Substitutions in a nanobody against a bacterial NIPSNAP domain-containing protein

The target is a bacterial NIPSNAP domain-containing protein: MIYELREYRIKPGCLQEFVRFMDEELLPFQASKGVTVVGSFTVPQDPSRYVWIRAFANERERERICQAVYGSSEWEERFGPKCDELMEAQGLQVSLLEPTPGSRLQ

The starting nanobody, numbered sequentially along its chain: QVQLQESGGGLVQAGGSLRLSCAASGRSFSLYAMGWFRQAPGKEREFVAAISSSGGRTYDADSVKGRFAISRDNAKNTVYLQMNSLKPEDTAVYYCAALYEGGNMRKEEFMDYWGQGTQVTVSS

This is the structural model for those sequences.
């Protein structure tokens, strides 16, 4: 499995709306295209941060699934613009993660 | 995390062609969407073209549509801008830029990393 740690900086006052948007709309959409949603989180006492982890079977599946997500009209017309509205510019950071031998996620 | 180096700029006659290259160093080039922006003297930096991390989607500014083509080679960690039918108003410093896939590829304020720029001069 390939894991992506996705860290978002959220505009002041927008965290509650962003969490609802992610939980109710964007994450279900990504799952419908084949993304495995591992979990989604906020950071206690830091209303500027939202974190989630997604997974893919391998690099080829990540490419295929990401094309289906970001190449969609739903992304261009709704999900992308909503992210731009609620999160800070340059507010996204992504790290590729690999499981350690002892990890329960493999 | 990624460092970007443009090349291929220079002086060209109107109607001519150039190909710009942007070599990326660092990890995980496949995580990044890539773009080209340009800044003419006395003007704000403007969007030219963008390409998704897999290369499956491209976007072009109206001013260059049909004349410029962005492409990428993920095996070589390189993005290209093929510029055809060049006009004097295409004269600018051209910048390669990168952002993580999922961000807004068309606006400079959303870019996470920038190259140093390469000069393109189109003579009449």
């Amino acid at each position: 499995m390939i894991y992506e740690l996705r860290e978002y900086r959220i505009k002041p006052g927008c965290l509650q709306e962003f969490v609802r948007f992610m939980d109710e709309e964007l994450l279900p959409f990504q799952a419908s295209k084949g993304v495995t949603v591992v979990g989604s989180f906020t950071v206690p006492q830091d209303p500027s941060r939202y974190v989630w982890i997604r997974a893919f079977a391998n690099e080829r599946e990540r490419e295929r699934i990401c094309q289906a997500v970001y190449g969609s009209s739903e992304w261009e017309e709704r999900f992308g613009p909503k992210c731009d509205e609620l999160m800070e510019a340059q507010g996204l950071q992504v790290s590729l993660l690999e499981p350690t031998p002892g990890s329960r996620l493999q | 995390q990624v460092q970007l180096q443009e090349s291929g700029g220079g002086l060209v006659q109107a109607g001519g062609s150039l190909r710009l290259s942007c070599a990326a160093s660092g990890r995980s080039f496949s995580l990044y969407a890539m773009g080209w922006f340009r800044q003419a003297p006395g003007k704000e930096r403007e969007f030219v073209a963008a390409i998704s991390s897999s290369g499956g989607r491209t976007y072009d500014a109206d001013s260059v549509k049909g004349r410029f083509a962005i492409s990428r080679d993920n095996a070589k960690n390189t993005v290209y801008l093929q510029m055809n039918s060049l006009k004097p108003e295409d004269t600018a410093v051209y910048y390669c830029a990168a952002l993580y896939e999922g961000g807004n590829m068309r606006k400079e304020e959303f870019m996470d990393y920038w190259g140093q720029g390469t000069q393109v001069t189109v003579s009449s």

All structures and effects on binding described here are computer predictions, not measurements.

1. With the starting nanobody as the reference, the first variant combines p.Tyr100Phe and p.Gly102Val in CDR3. Tyr100 rests against target Leu92, Gln93 and Val94, while Gly102 only grazes target Arg6, Tyr70 and Trp75. The pair underperforms in silico and yields no reliable binding pose. The missing hydroxyl or crowding by valine could be responsible.

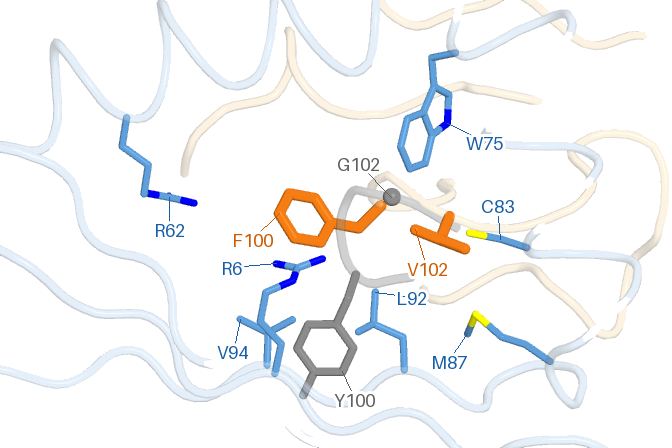
Substitutions p.Tyr100Phe and p.Gly102Val near target Arg6, Trp75, Leu92 and Val94, with old side chains gray, new ones orange and target residues blue. These views use one predicted model apiece and draw its polar contacts as dashes; the text counts only contacts that most of the models share.

2. Next come p.Tyr100Glu and p.Arg106Asn, both in CDR3. They replace the ring lying on target residues 92–94 and an arginine that forms a salt bridge with target Glu76. This variant underperforms badly in silico. Its placement is uncertain, but losing an aromatic surface and an ion pair together is a plausible cause.

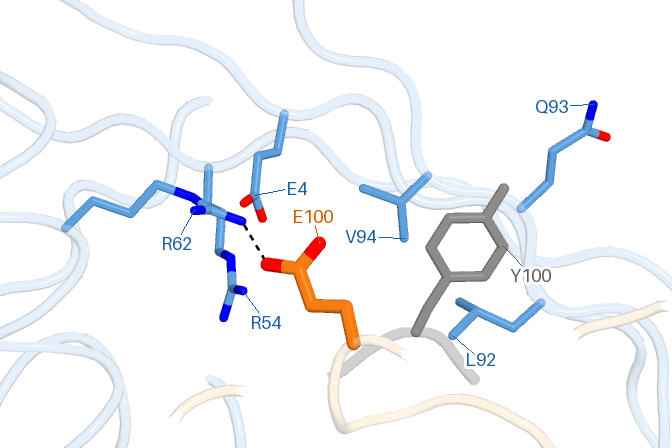
Substitution p.Tyr100Glu with target Glu4, Arg62, Leu92, Gln93 and Val94.

3. The substitution p.Glu109Leu changes a CDR3 residue whose backbone hydrogen-bonds to target Gln90. In silico it underperforms the reference by a wide margin, with no dependable pose. Leucine can make the same backbone bond, so the contacts do not explain the drop.

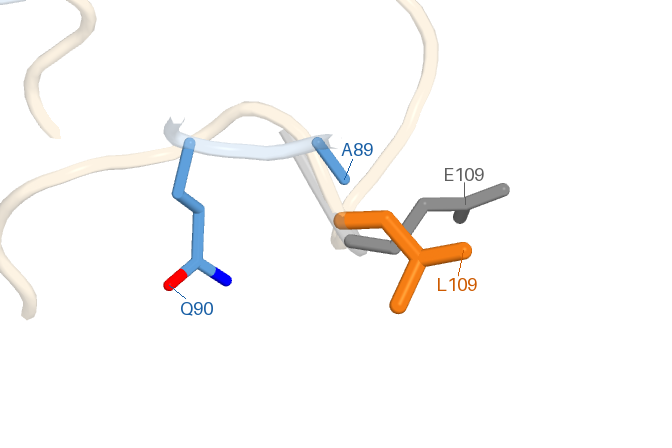
Substitution p.Glu109Leu beside target Ala89 and Gln90, overlaid on the reference pose.

4. This variant pairs p.Gly56Arg in CDR2 with p.Asp112Ala in CDR3. Gly56 brushes target Gln67, and Asp112 has only marginal contact with target Gln90 and Leu92. Together they underperform in silico, and the complex is poorly defined. Arginine may be awkward in place of a flexible glycine, though the pair cannot establish that.

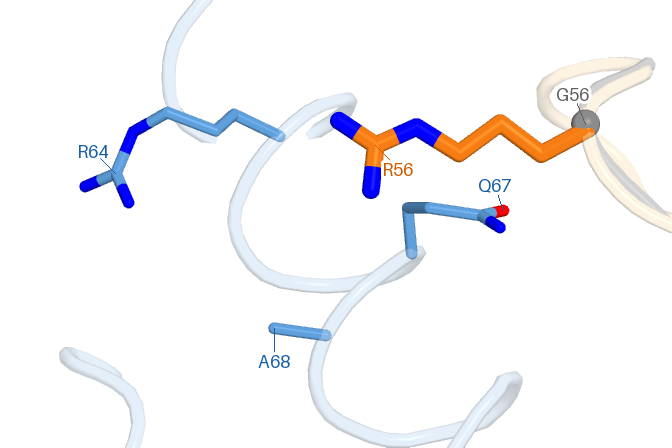
Substitution p.Gly56Arg near target Arg64, Gln67 and Ala68, overlaid on the reference pose.

5. In CDR3, p.Met111Arg alters another residue that hydrogen-bonds to target Gln90 through its backbone. The variant heavily underperforms in silico and has no settled pose. Since the bond needs no particular side chain, methionine may instead help hold the loop in shape.

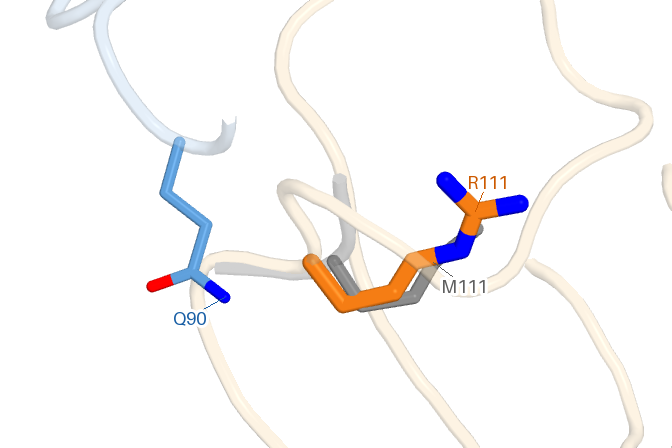
Substitution p.Met111Arg beside target Gln90, overlaid on the reference pose.

6. Here p.Tyr100Gln joins p.Met111Leu, changing the ring against target residues 92–94 and the residue bonded to target Gln90. The combination underperforms severely in silico. No trustworthy pose emerges; glutamine lacks tyrosine's broad face and leucine branches where methionine does not, so either could contribute.

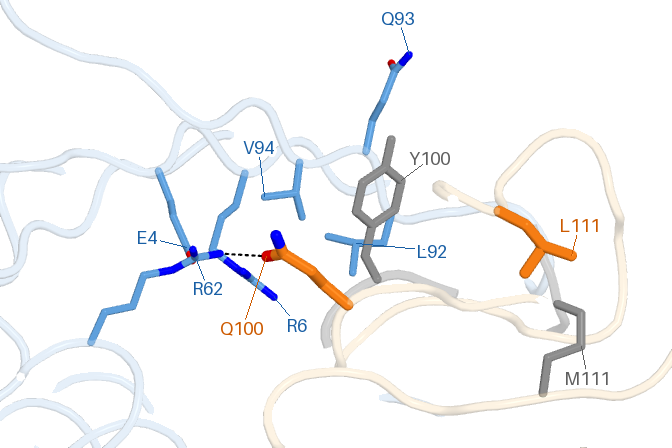
Substitutions p.Tyr100Gln and p.Met111Leu with target Arg6, Leu92, Gln93 and Val94.

7. The substitutions p.Ser30His in CDR1 and p.Arg57His in CDR2 come together. Ser30 makes a backbone hydrogen bond to target Arg62, and Arg57 lies along target Gln67 and Gly71. In silico, the variant greatly underperforms and cannot be placed reliably. Histidine may be too bulky at 30 or too short at 57.

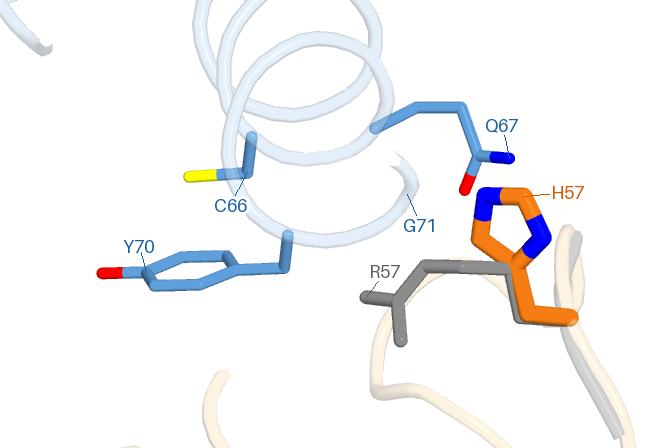
Substitution p.Arg57His near target Gln67, Tyr70 and Gly71, overlaid on the reference pose.

8. On its own, p.Gly102Ser adds a small side chain where CDR3 skims target Arg6, Tyr70 and Trp75. It underperforms sharply in silico, leaving the pose unresolved. Glycine permits backbone angles that other residues disfavor, which may help this loop settle.

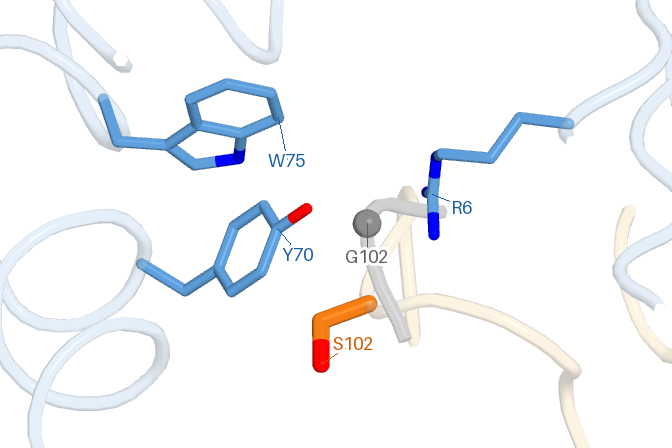
Substitution p.Gly102Ser near target Arg6, Tyr70 and Trp75, overlaid on the reference pose.

9. With p.Tyr100Ile, an aliphatic side chain replaces the ring on target Leu92, Gln93 and Val94. The result underperforms by a large margin in silico and lacks a credible pose. This single change suggests that hydrophobicity is not enough and that tyrosine's shape or reach matters.

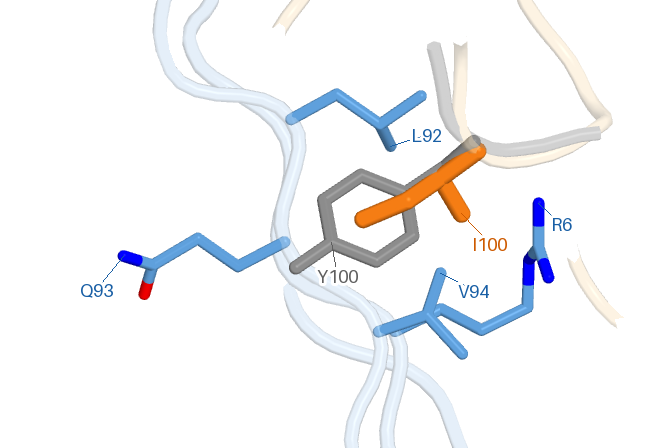
Substitution p.Tyr100Ile with target Arg6, Leu92, Gln93 and Val94.

10. The same p.Tyr100Ile is now combined with p.Ser52Glu, at a CDR2 position in faint contact with target Gln67. This variant also underperforms badly in silico, with uncertain placement. Isoleucine alone already causes a large drop, so little can be inferred about the glutamate.

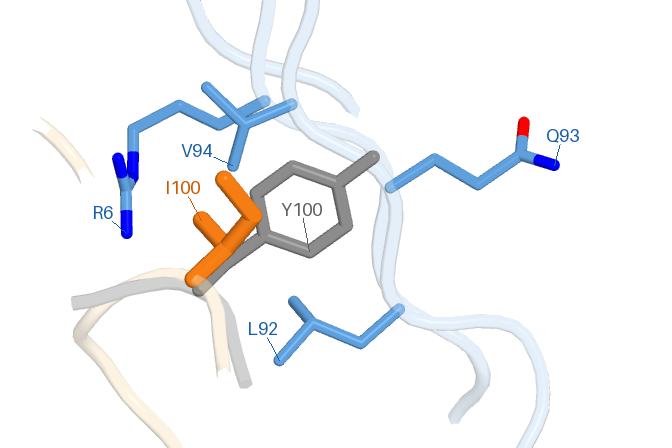
Substitution p.Tyr100Ile in the double variant, with target Arg6, Leu92, Gln93 and Val94.

11. The next pair is p.Leu31Ala in CDR1 and p.Ser54Pro in CDR2. Leu31 nestles against target Val94 and Leu96, whereas Ser54 hardly reaches target Gln67. In silico the pair strongly underperforms, and no clear pose forms. Alanine probably gives up hydrophobic contact, and proline may also distort CDR2.

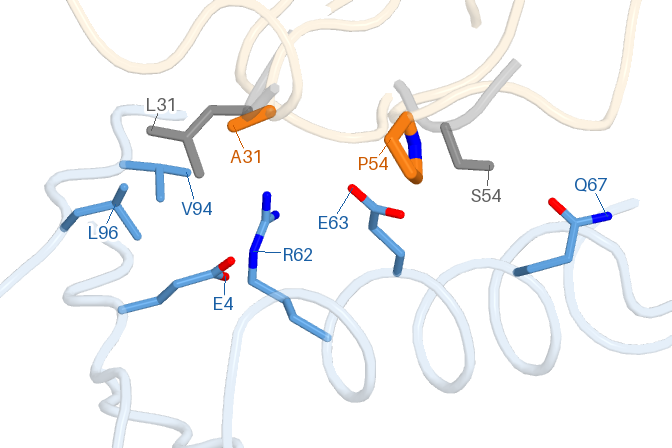
Substitutions p.Leu31Ala and p.Ser54Pro near target Glu63, Gln67, Val94 and Leu96, overlaid on the reference pose.

12. This variant carries p.Ser54His in CDR2 and p.Gly103Arg in CDR3. Ser54 only grazes target Gln67, and Gly103 has no consistent target contact. It outperforms the reference by a wide margin in silico and becomes the new reference. His54 hydrogen-bonds to target Glu59 and Arg62 and lies against Glu59 and Glu63. Arg103 forms a salt bridge with target Asp84 and a hydrogen bond to the Glu88 backbone. Meanwhile, binder Asn104 lets go of Asp84, and binder Arg57 moves off Gln67. Both new side chains reach acidic patches with complementary groups, which likely explains the gain, although their shares cannot be separated.

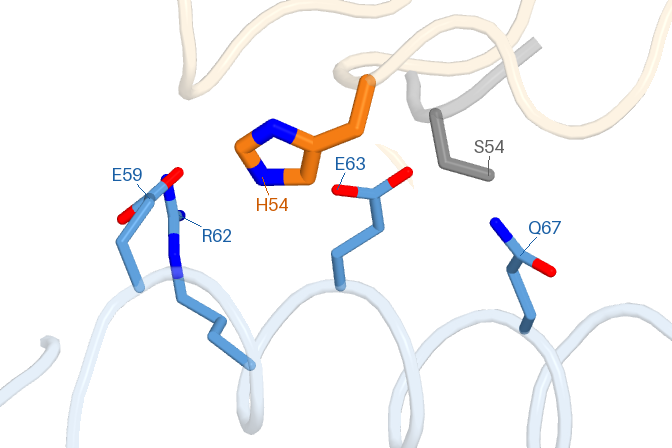
Substitution p.Ser54His with target Glu59, Arg62, Glu63 and Gln67.

13. Now p.Glu109Leu is tested on the new reference, where Glu109 still bonds to target Gln90 through its backbone. The variant performs about equally in silico and is not kept. Leu109 retains that bond and contacts target Ala89. However, binder His54 loses its bond to Arg62 and its close fit against Glu59, and binder Glu101 loses its backbone bond to target Arg6. The contrast with variant 3 suggests that a better-anchored interface tolerates more.

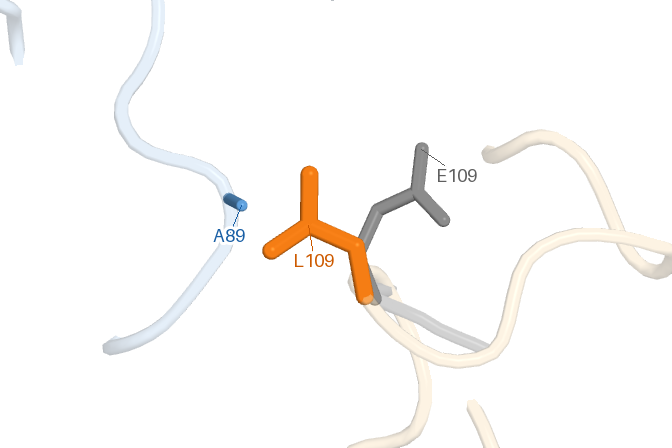
Substitution p.Glu109Leu beside target Ala89.

14. Applied alone, p.Asp112Ala removes a CDR3 carboxylate that brushes target Gln90, Gly91 and Leu92. It outperforms in silico and is carried forward in the reference. Ala112 itself just grazes Gln90. Elsewhere, binder Ser30 gains a backbone bond to target Arg62, and binder Arg57 bonds to Gln67 and leans on Tyr70, while His54 and Glu101 lose the same contacts as in variant 13. The benefit appears indirect, perhaps through loop positioning or reduced negative charge. It also suggests that p.Gly56Arg was the liability in variant 4, though the background differs.

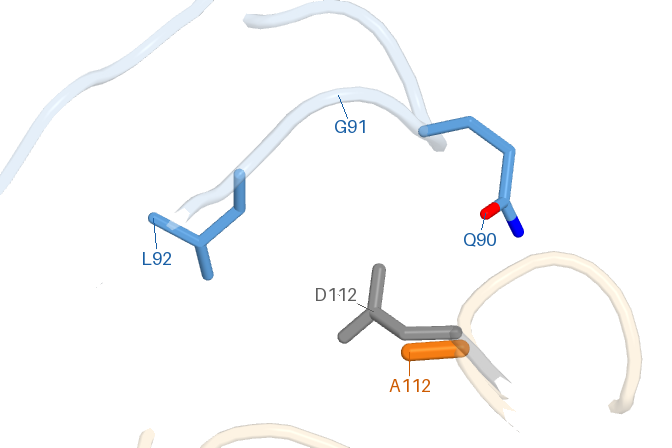
Substitution p.Asp112Ala near target Gln90, Gly91 and Leu92.

15. In CDR2, p.Arg57Met replaces a side chain that hydrogen-bonds to target Gln67 and lies across Tyr70 and Gly71. In silico, the variant underperforms. Met57 touches the same residues without the hydrogen bond, and its slim, flexible chain apparently offers nothing to compensate.

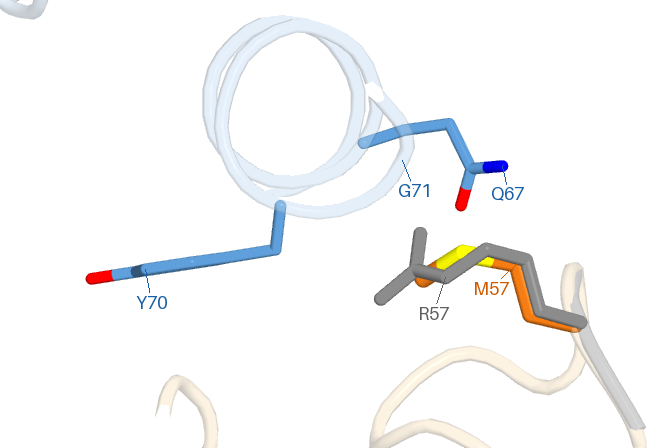
Substitution p.Arg57Met with target Gln67, Tyr70 and Gly71.

16. Here p.Ser52Arg accompanies p.Gly102Ser. Ser52 has slight contact with target Gln67, and Gly102 now makes a backbone hydrogen bond to target Trp75. The pair underperforms in silico. Arg52 rests on target Tyr70, bonds to its backbone and forms a salt bridge with Glu76. Ser102 keeps the Trp75 bond and presses against Tyr70 and Trp75. Binder His54 and Tyr59 gain bonds to target Glu63 and Glu76, respectively, but Arg57 loses its hold on Gln67, Tyr70 and Gly71. Arg52 may displace it, or serine may strain CDR3, consistent with variant 8.

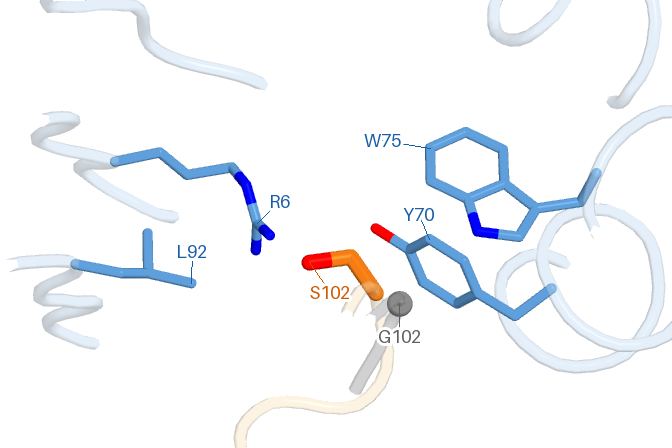
Substitution p.Gly102Ser with target Arg6, Tyr70, Trp75 and Leu92.

17. With p.Arg57Phe, a ring replaces the arginine that bonds to target Gln67 and covers Tyr70 and Gly71. It roughly matches the reference in silico and is not adopted. Phe57 contacts the same residues without the hydrogen bond. Binder Tyr59 and Arg106 pick up a hydrogen bond and a salt bridge, respectively, with target Glu76, and Arg103 bonds to the target's Ala89 backbone. These gains, or the flat ring, may supply the compensation that methionine lacks.

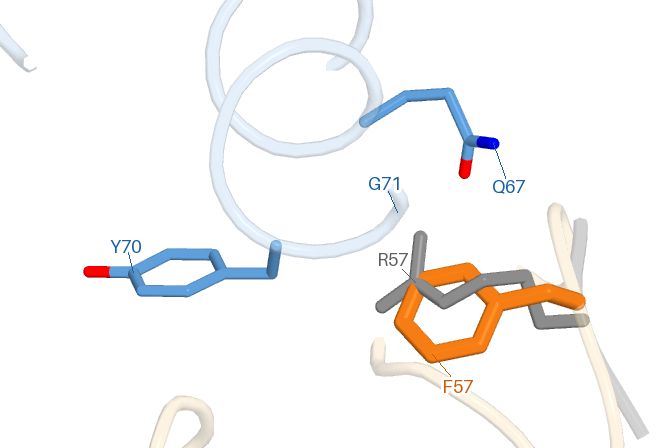
Substitution p.Arg57Phe with target Gln67, Tyr70 and Gly71.

18. The substitution p.Phe110Arg changes a CDR3 ring seated against target Asp84 and Ala89. It underperforms drastically in silico, and the pose becomes unreliable. Despite the nearby aspartate, this spot probably needs a nonpolar ring more than another positive charge.

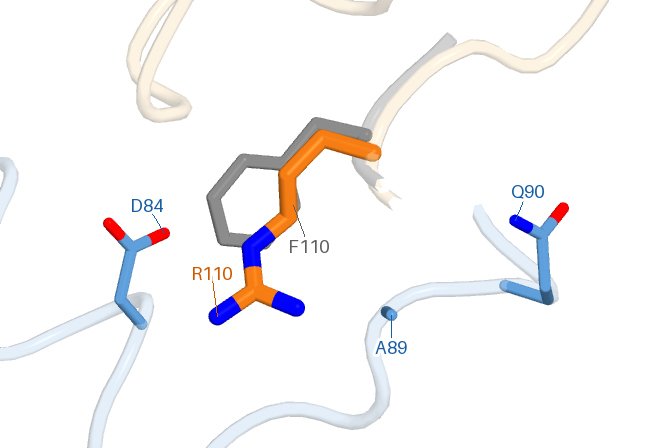
Substitution p.Phe110Arg with target Asp84, Ala89 and Gln90.

The best design is variant 14, which carries p.Ser54His, p.Gly103Arg and p.Asp112Ala. It far outperforms the starting nanobody in silico and has a confidently predicted interface.

Its sequence: QVQLQESGGGLVQAGGSLRLSCAASGRSFSLYAMGWFRQAPGKEREFVAAISSHGGRTYDADSVKGRFAISRDNAKNTVYLQMNSLKPEDTAVYYCAALYEGRNMRKEEFMAYWGQGTQVTVSS

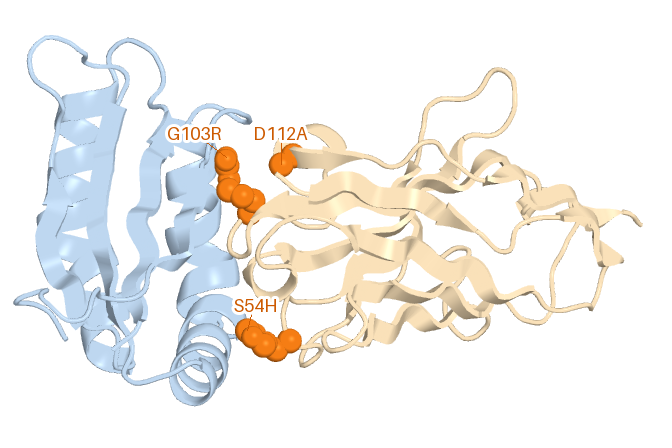
The final complex, with the target pale blue, the binder pale orange and side chains that differ from the start as orange spheres.

For this target, the predictions favor a binder with nonpolar contacts flanked by polar anchors. Binder Tyr100 covers target residues 92–94, Phe110 sits against Asp84 and Ala89, and Leu31 meets Val94 and Leu96, although Leu31 is tested only in a pair. His54 and Arg103, favored together, engage the target's acidic patches at Glu59/Glu63 and Asp84. Position 57 suits arginine or phenylalanine against target Gln67, Tyr70 and Gly71, and alanine is preferred to aspartate at 112. Backbone bonds from binder Ser30 to Arg62, Gly102 to Trp75, and Glu109 and Met111 to Gln90 round out the interface.

The predictions argue against replacing Tyr100, adding a side chain at 102, using methionine at 57, or putting arginine at 110 or 111. Several of these results come only from the starting nanobody, and position 109 shows that tolerance can change with the rest of the design.